The chemical problem at this site is that it offers two kinds of surface side by side: a strand with backbone groups available for hydrogen bonding, and a helix that mixes charged, polar and greasy side chains. The target is a large ribosomal subunit protein uL6 alpha-beta domain-containing protein from Magnoliopsida (possibly just one domain), and the binder is a 124-residue nanobody.

Target sequence: MEAKFFRFLKLVGVGYKARTEHEGRELFLKLGYSHEVQFTAPPGVRVFCFKPNIICCIGIDRDRVHQFAGAVRICKLHEKYKGKGLSYLEEPRPRLRAW

Starting binder: EVQLVESGGGVVQPGGSLRLSCAASGFTFSDYNMYWYRQAAGIERELIAMISRGGNTNYVDSVKGRFTISRDNSENTMYLQMNSLRAEDTGLYYCAAIRMEGNRIDLSGGGFYWGQGTLVTVSS

Modelled complex:
Amino acid sequence: MEAKFFRFLKLVGVGYKARTEHEGRELFLKLGYSHEVQFTAPPGVRVFCFKPNIICCIGIDRDRVHQFAGAVRICKLHEKYKGKGLSYLEEPRPRLRAW
Amino acid sequence: EVQLVESGGGVVQPGGSLRLSCAASGFTFSDYNMYWYRQAAGIERELIAMISRGGNTNYVDSVKGRFTISRDNSENTMYLQMNSLRAEDTGLYYCAAIRMEGNRIDLSGGGFYWGQGTLVTVSS
Repeated sequence: MEAKFFRFLKLVGVGYKARTEHEGRELFLKLGYSHEVQFTAPPGVRVFCFKPNIICCIGIDRDRVHQFAGAVRICKLHEKYKGKGLSYLEEPRPRLRAW
Repeated sequence: EVQLVESGGGVVQPGGSLRLSCAASGFTFSDYNMYWYRQAAGIERELIAMISRGGNTNYVDSVKGRFTISRDNSENTMYLQMNSLRAEDTGLYYCAAIRMEGNRIDLSGGGFYWGQGTLVTVSS
């Protein structure tokens, strides 16, 4: 299966880290809560950690990749005033980010 | 069958208010995290707000302070109160749902359940 779509997320915050299990089917996030936040990816989506603070959601189904990345991001949205959270990695326009 | 039906969209002037509703059926509403997305013409659908099954809320910066998400589990309904509306808020608004399995957000069933959308137009 060759991946055609991807979204990158950056974890911003001291001690914020990501890891995966089951070859990218399970994503675990340390976001400063008392427990890790866990996601099970949908069919056609896998998650890889490029760095402990940079993850890539990738797959052949654009809608599912973007939906999954959105669900992960809203767990702790990056706020300009607090400087912590998850954000999409910025890319040059005109690249569309969802759906 | 799972069904999500949005309502409450309409045409308002800048600075106005609208209240959107999302009526849900076909699943145990109280077990789901609920979401609002919006889609402006020519752009991808974007997540704007979330309310967890326990009632915790999160908002993107562009709507924080102006929009309030809420849920009424006894009526199987989620709401979005939109105040201080701006032209850039114009778009099709969708509700969405994800099942929680314990503390896991489980998308193995193929992703979100979606409604059909309700149109919000903010024009002077």

Nobody has measured binding here: all structures and outcomes come from a structure prediction model. Each trial swaps binder residues in the working design, the best variant so far, and is compared with it. Numbering runs sequentially along each chain, without an antibody scheme.

## Trial 1: R53T

Binder Arg53 in CDR2 has no lasting contact with the target. Per the prediction, R53T appears to boost binding, and it joins the working design. Thr53 makes no lasting contact either, so the contacts don't explain the gain.

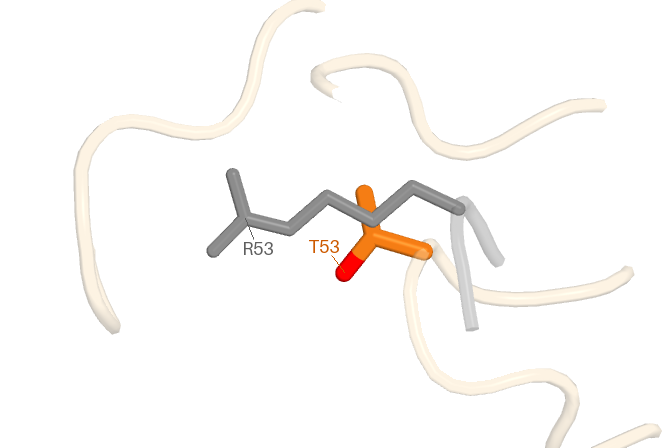
R53T, with the old side chain gray and the new one orange; target residues, blue in close-ups, are too distant to appear here. Throughout, dashed lines are the polar contacts of just the one model drawn; the description keeps to bonds found in a majority of the models.

## Trial 2: L107V

Binder Leu107 in CDR3 pairs its backbone with target Thr40 and rests against target Pro42 and Phe68. The predicted interface with L107V is far worse than the working design's, so leucine stays. The model cannot place the variant reliably, perhaps because valine is too short to reach that hydrophobic patch.

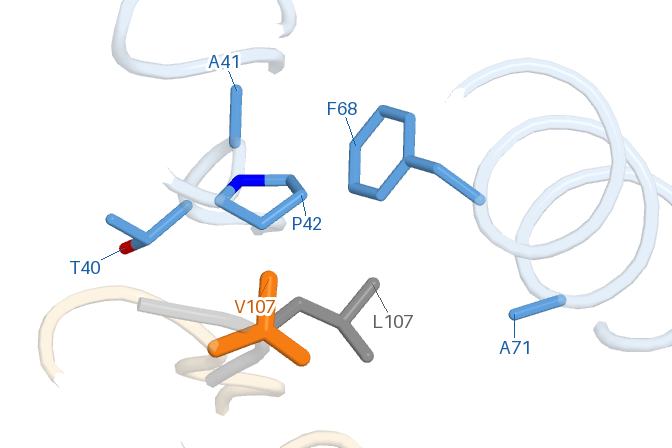
L107V beside target Thr40, Pro42, Phe68 and Ala71.

## Trial 3: L107T

This swap gives the same leucine's place, against target Pro42 and Phe68, to threonine. Modelled with the target, L107T is seemingly a much weaker binder and is dropped. No dependable complex emerges. Threonine shares valine's short, beta-branched shape, which suggests a common cause, and adds a hydroxyl to greasy surroundings.

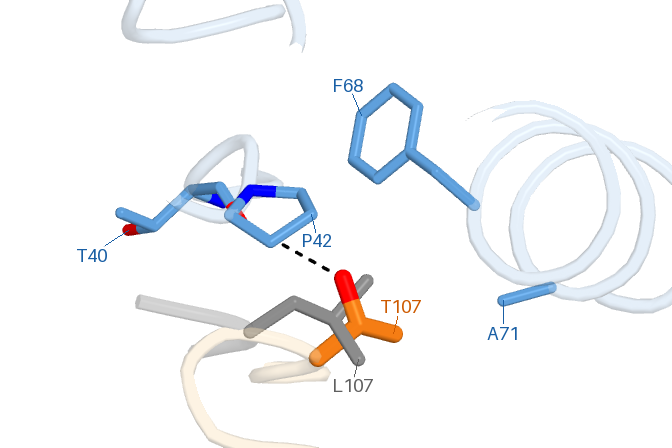
L107T near target Thr40, Pro42 and Phe68.

## Trial 4: I105M

Binder Ile105 in CDR3 forms backbone hydrogen bonds with target Gln38 and Thr40 and leans on target Phe39. With I105M, predicted binding drops, so isoleucine stays. Met105 keeps those contacts and also reaches target Val37 and Cys75, but the binder shifts. The added reach may not make up for losing a rigid side chain that favors strand geometry.

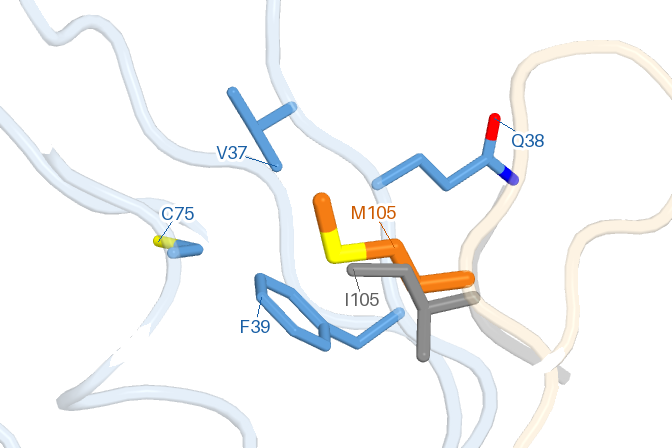
I105M among target Val37, Gln38, Phe39 and Cys75.

## Trial 5: G111V

Binder Gly111 in CDR3 only grazes target Pro42 and Gln67. The model marks G111V as probably a far worse binder, and it is set aside. The variant has no reliable placement. Valine may not fit here, or the loop may need backbone angles that only glycine adopts easily.

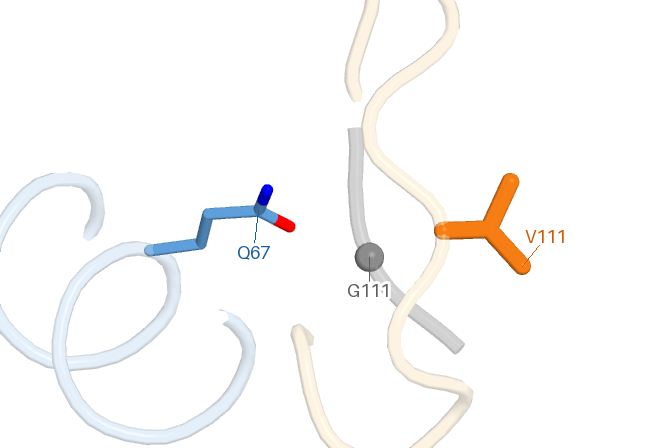
G111V laid onto the earlier design's pose, beside target Gln67.

## Trial 6: G110Q

Next door, binder Gly110 hydrogen-bonds through its backbone to target Arg64. As a variant of the working design, G110Q is predicted to be a weaker binder and is not kept. Gln110 holds no steady contact, so adding a side chain plausibly turns the backbone away from the arginine.

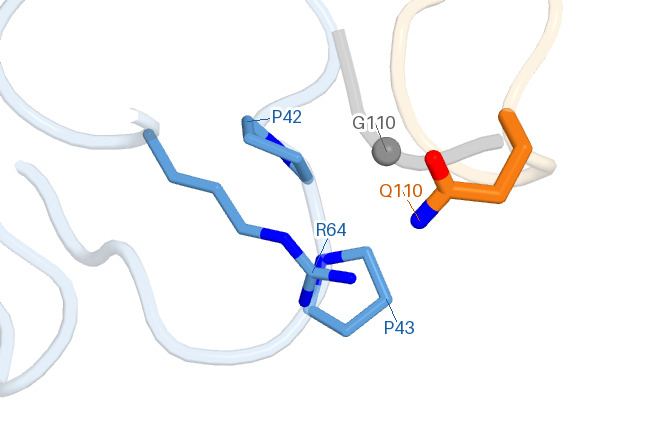
G110Q with target Pro42, Pro43 and Arg64.

## Trial 7: S108R

Binder Ser108 in CDR3 brushes the target from Thr40 through Pro43. In the computation, S108R appears to compromise binding severely, so serine stays. No convincing complex forms. A lightly touching residue can still have little room, and arginine may be too bulky.

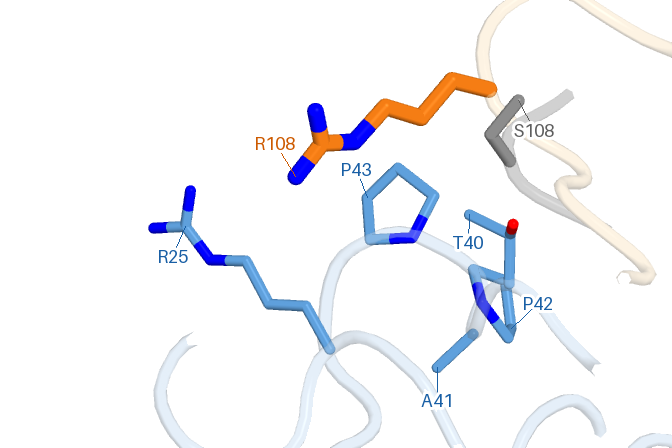
S108R overlaid on the earlier design's pose, with target Arg25 and Thr40 through Pro43.

## Trial 8: R104Q

Binder Arg104 in CDR3 forms a salt bridge with target Glu26, lies against target Gln38 and Thr40, and hydrogen-bonds to the latter. The modelled interface with R104Q is likely far worse, and arginine is retained. The variant's position is uncertain. Glutamine can still hydrogen-bond, so the missing reach or charge is the likelier problem.

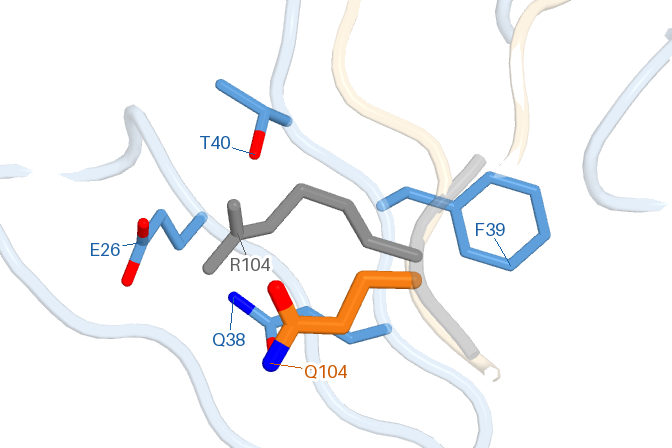
R104Q facing target Glu26, Gln38 and Thr40.

## Trial 9: Y35L

Binder Tyr35 in CDR1 makes only glancing contact with target Ile74. Modelled in the complex, Y35L seems a much weaker binder and is discarded. The model finds no trustworthy arrangement. That slight contact hardly explains the loss, though the ring may support the binder's own binding face.

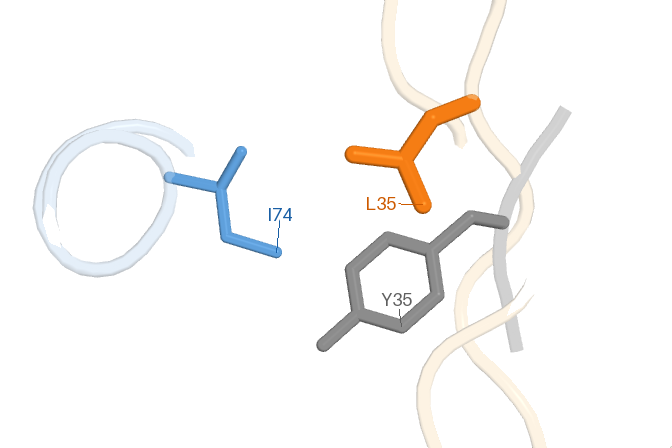
Y35L near target Ile74.

## Trial 10: S108T

This swap adds just a methyl group to binder Ser108, which skims target Thr40 through Pro43. Given S108T, expected binding falls sharply, and serine remains. The binder no longer docks convincingly. Together with S108R, this suggests that even a little extra bulk crowds the site or distorts the loop.

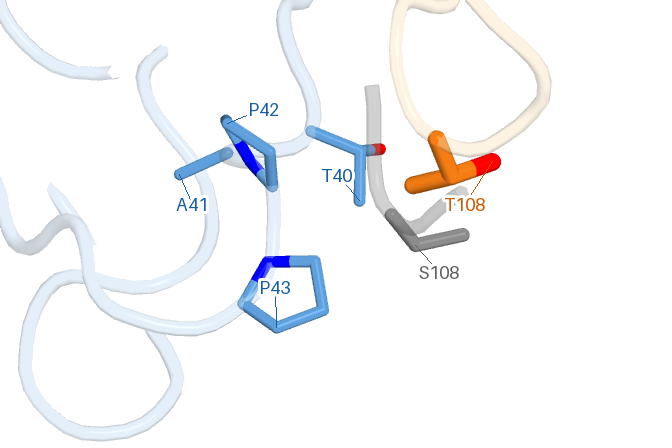
S108T alongside target Thr40, Ala41, Pro42 and Pro43.

## Trial 11: N103S

Binder Asn103 in CDR3 sits against target His35. By the prediction, N103S is probably a far worse binder, so asparagine stays. There is no reliable complex to inspect, but serine may be too short to reach the histidine and steady this end of the loop.

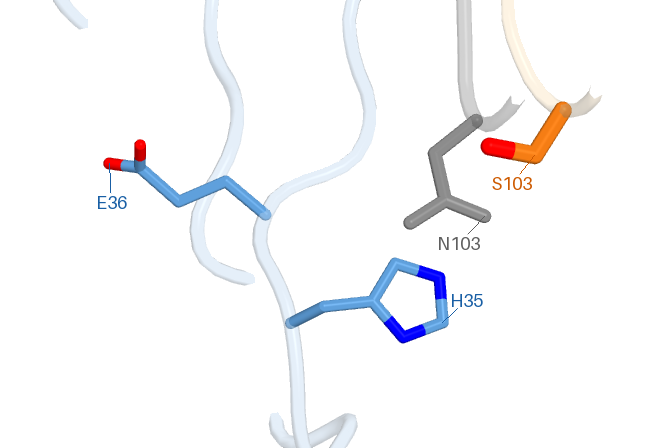
N103S beside target His35 and Glu36.

## Trial 12: N58K/M100R/F112A

In the working design, binder Asn58 in CDR2 grazes target Ile74 through Leu77. In CDR3, Met100 has no lasting target contact, while Phe112 lies on target Gln67 and Ala71. N58K/M100R/F112A is predicted to be a stronger binder, and all three swaps carry forward.

Lys58 packs against target Ile74 and Cys75 and hydrogen-bonds to the latter's backbone, while Arg100 and Ala112 make no steady contact. The binder shifts: its Tyr37 now meets target Gln67 and bonds to that backbone, and its Asn103 gains a hydrogen bond to target His35. Binder Glu44 loses its salt bridge with target Arg62, and binder Gly110 its bond to target Arg64. Lysine may suit the exposed carbonyls at the helix end, and alanine may allow the shift, but no swap can be credited alone.

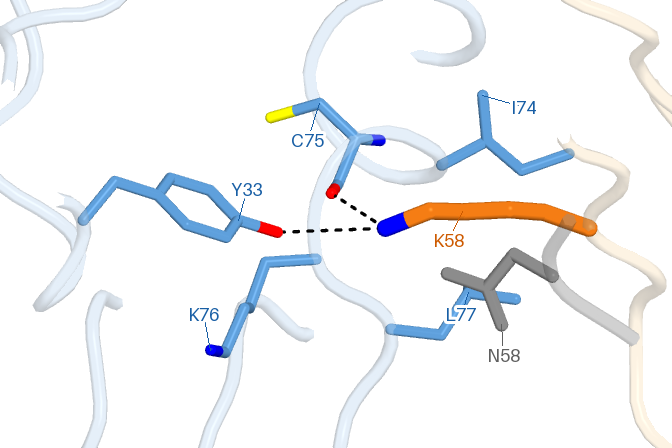
N58K with target Tyr33 and Ile74 through Leu77.

## Trial 13: D106N/L107Y/S108M

Binder Asp106 lightly touches target Thr40. Its neighbor Leu107 bonds to that residue and rests on target Pro42 and Phe68, while binder Ser108 brushes target Thr40 through Pro43. Per the model, D106N/L107Y/S108M appears to damage binding badly, and none is kept. The complex is unresolved. Extra bulk at binder positions 107 and 108 is a reasonable suspect, though the effects cannot be separated.

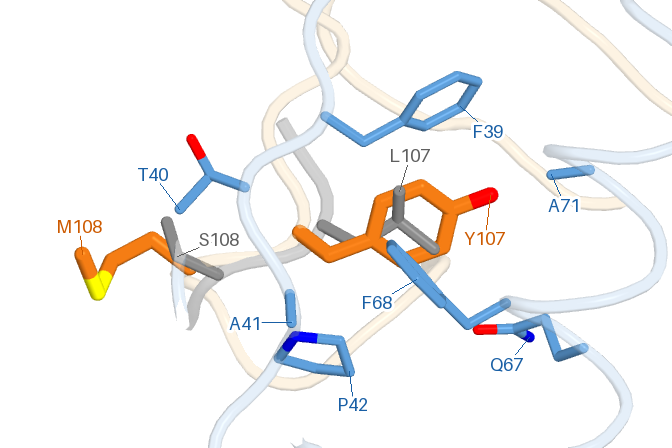
L107Y and S108M near target Phe39, Thr40, Pro42 and Phe68.

## Trial 14: G109K

Binder Gly109 in CDR3 just reaches target Pro43. The predicted interface with G109K is better than the working design's, so the swap is adopted. Lys109 touches the proline just as lightly, leaving the gain unexplained by contacts.

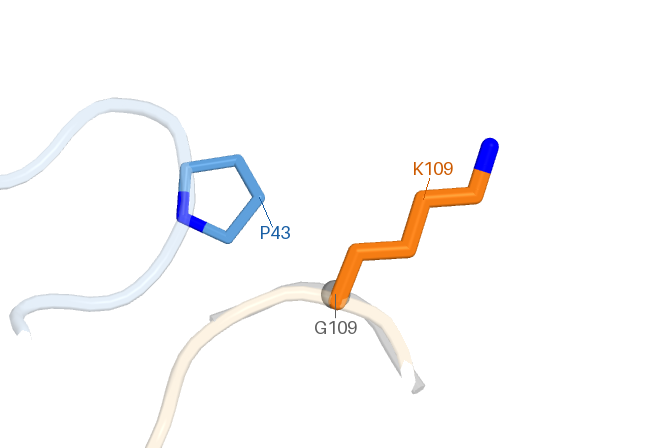
G109K beside target Pro43.

## Trial 15: K58D/R104T/I105V

Binder Lys58 engages target Ile74 and the Cys75 backbone, while binder Arg104 and Ile105 hold the target strand from Gln38 to Thr40. Modelled with the target, K58D/R104T/I105V is seemingly far weaker and is rejected. It has no dependable placement. Aspartate cannot donate lysine's hydrogen bond, and both CDR3 side chains get shorter, so any of the three could contribute.

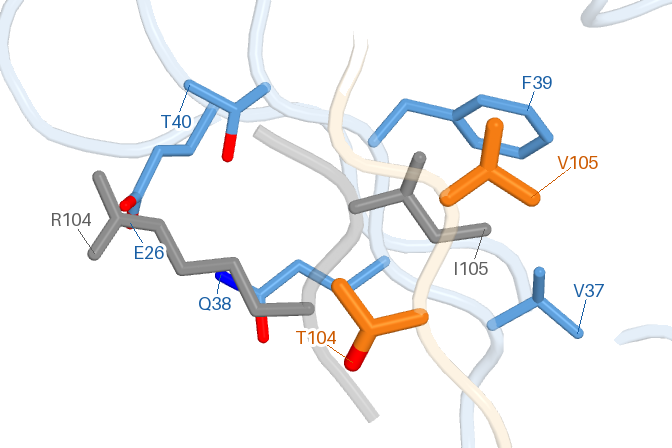
R104T and I105V with target Glu26 and Val37 through Thr40.

## Trial 16: M50S/N103G/L107V

Binder Met50 in CDR2 covers target Ile74, binder Asn103 bonds to target His35 and Gln38, and binder Leu107 contacts target Thr40, Pro42 and Phe68. With M50S/N103G/L107V, computed binding drops steeply, and the working design stands. The model settles on no clear complex. L107V was very damaging alone, so this says little about the other two swaps.

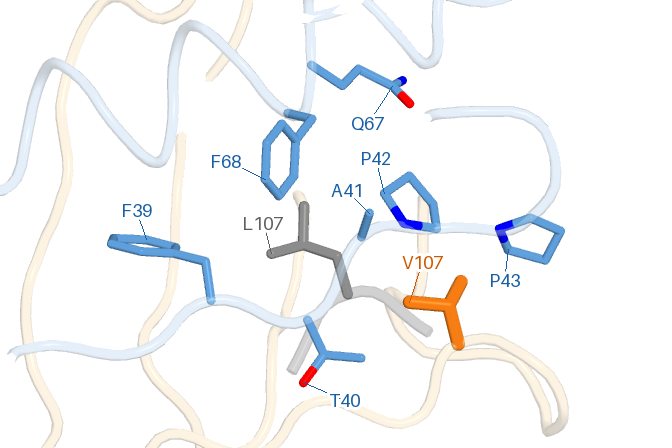
L107V laid onto the earlier design's pose, near target Thr40, Pro42 and Phe68.

## Trial 17: S108I

Binder Ser108 still skims target Thr40 through Pro43. The prediction rates S108I as probably a much worse binder, so serine stays. Docking is again uncertain. Charged, polar and greasy replacements all fare badly, and all are larger than serine, which points to size.

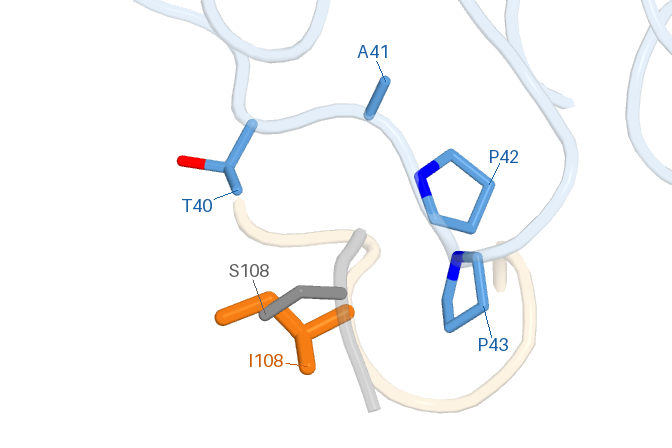
S108I next to target Thr40 through Pro43.

## Trial 18: D106T

Binder Asp106 in CDR3 has only a faint contact with target Thr40. Relative to the working design, D106T is predicted to bind far more weakly and is not adopted. Thr106 keeps the faint contact, while binder framework Leu47 loses its packing against target Ala71. That seems too little to explain the loss; aspartate may help shape the loop.

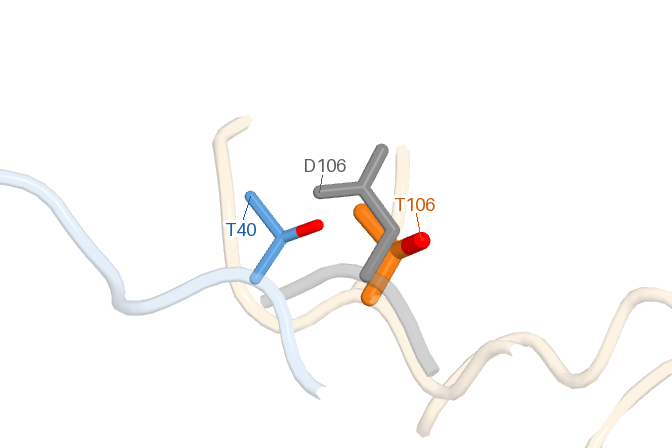
D106T beside target Thr40.

## Trial 19: Y35M

Binder Tyr35 now rests against target Ala71. In the model, Y35M appears to compromise binding heavily, so tyrosine stays. The variant cannot be placed with confidence. As with leucine, hydrophobicity alone seems insufficient, suggesting a role for the ring or its hydroxyl.

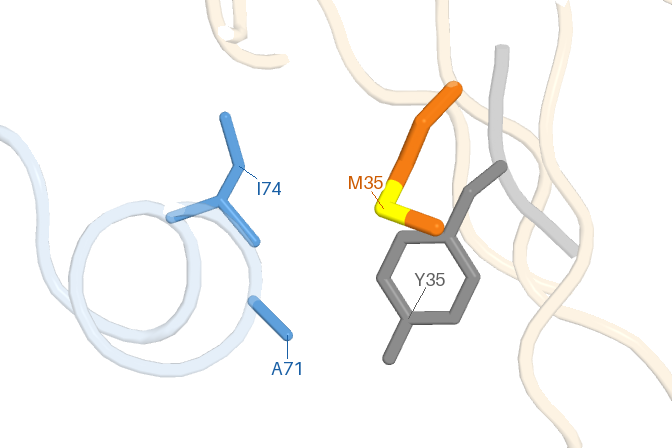
Y35M near target Ala71 and Ile74.

## The resulting design and what the target wants

The top-ranked variant carries R53T/N58K/M100R/G109K/F112A. It is predicted to be far better than the start, with a confidently modelled interface.

Final binder: EVQLVESGGGVVQPGGSLRLSCAASGFTFSDYNMYWYRQAAGIERELIAMISTGGNTKYVDSVKGRFTISRDNSENTMYLQMNSLRAEDTGLYYCAAIRREGNRIDLSKGGAYWGQGTLVTVSS

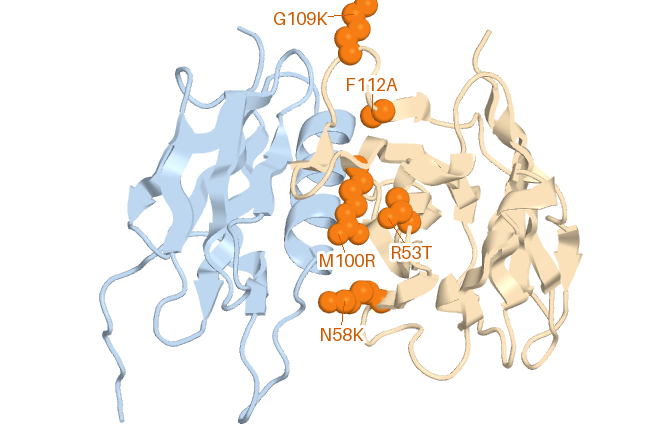
The whole final complex, with the target pale blue, the binder pale orange and side chains that differ from the start as orange spheres.

The predictions favor a CDR3 that pairs backbone to backbone with target Gln38 and Thr40. Along that stretch they prefer Asn103 against target His35, a long, positive Arg104 across the strand, beta-branched Ile105 on target Phe39, and Leu107 reaching target Pro42 and Phe68.

On the helix, the favored design gathers its Leu47, Met50 and Lys58 around target Ile74, with the lysine bonding to the target Cys75 backbone, and sets aromatic Tyr35 on target Ala71. The binder's framework contributes too: Tyr37, Arg45 and Trp114 meet target Gln67, Arg45 pairs with target Asp63, and Glu44 rests on target His66, although no trial varies these framework residues.

The predictions argue against shortening binder residues 103, 104 or 107, putting methionine at 105, enlarging Ser108, Gly110 or Gly111, trading Asp106 for threonine, or making Tyr35 aliphatic. Several of these positions hardly touch the target, so light contact is no assurance that a residue is free to change.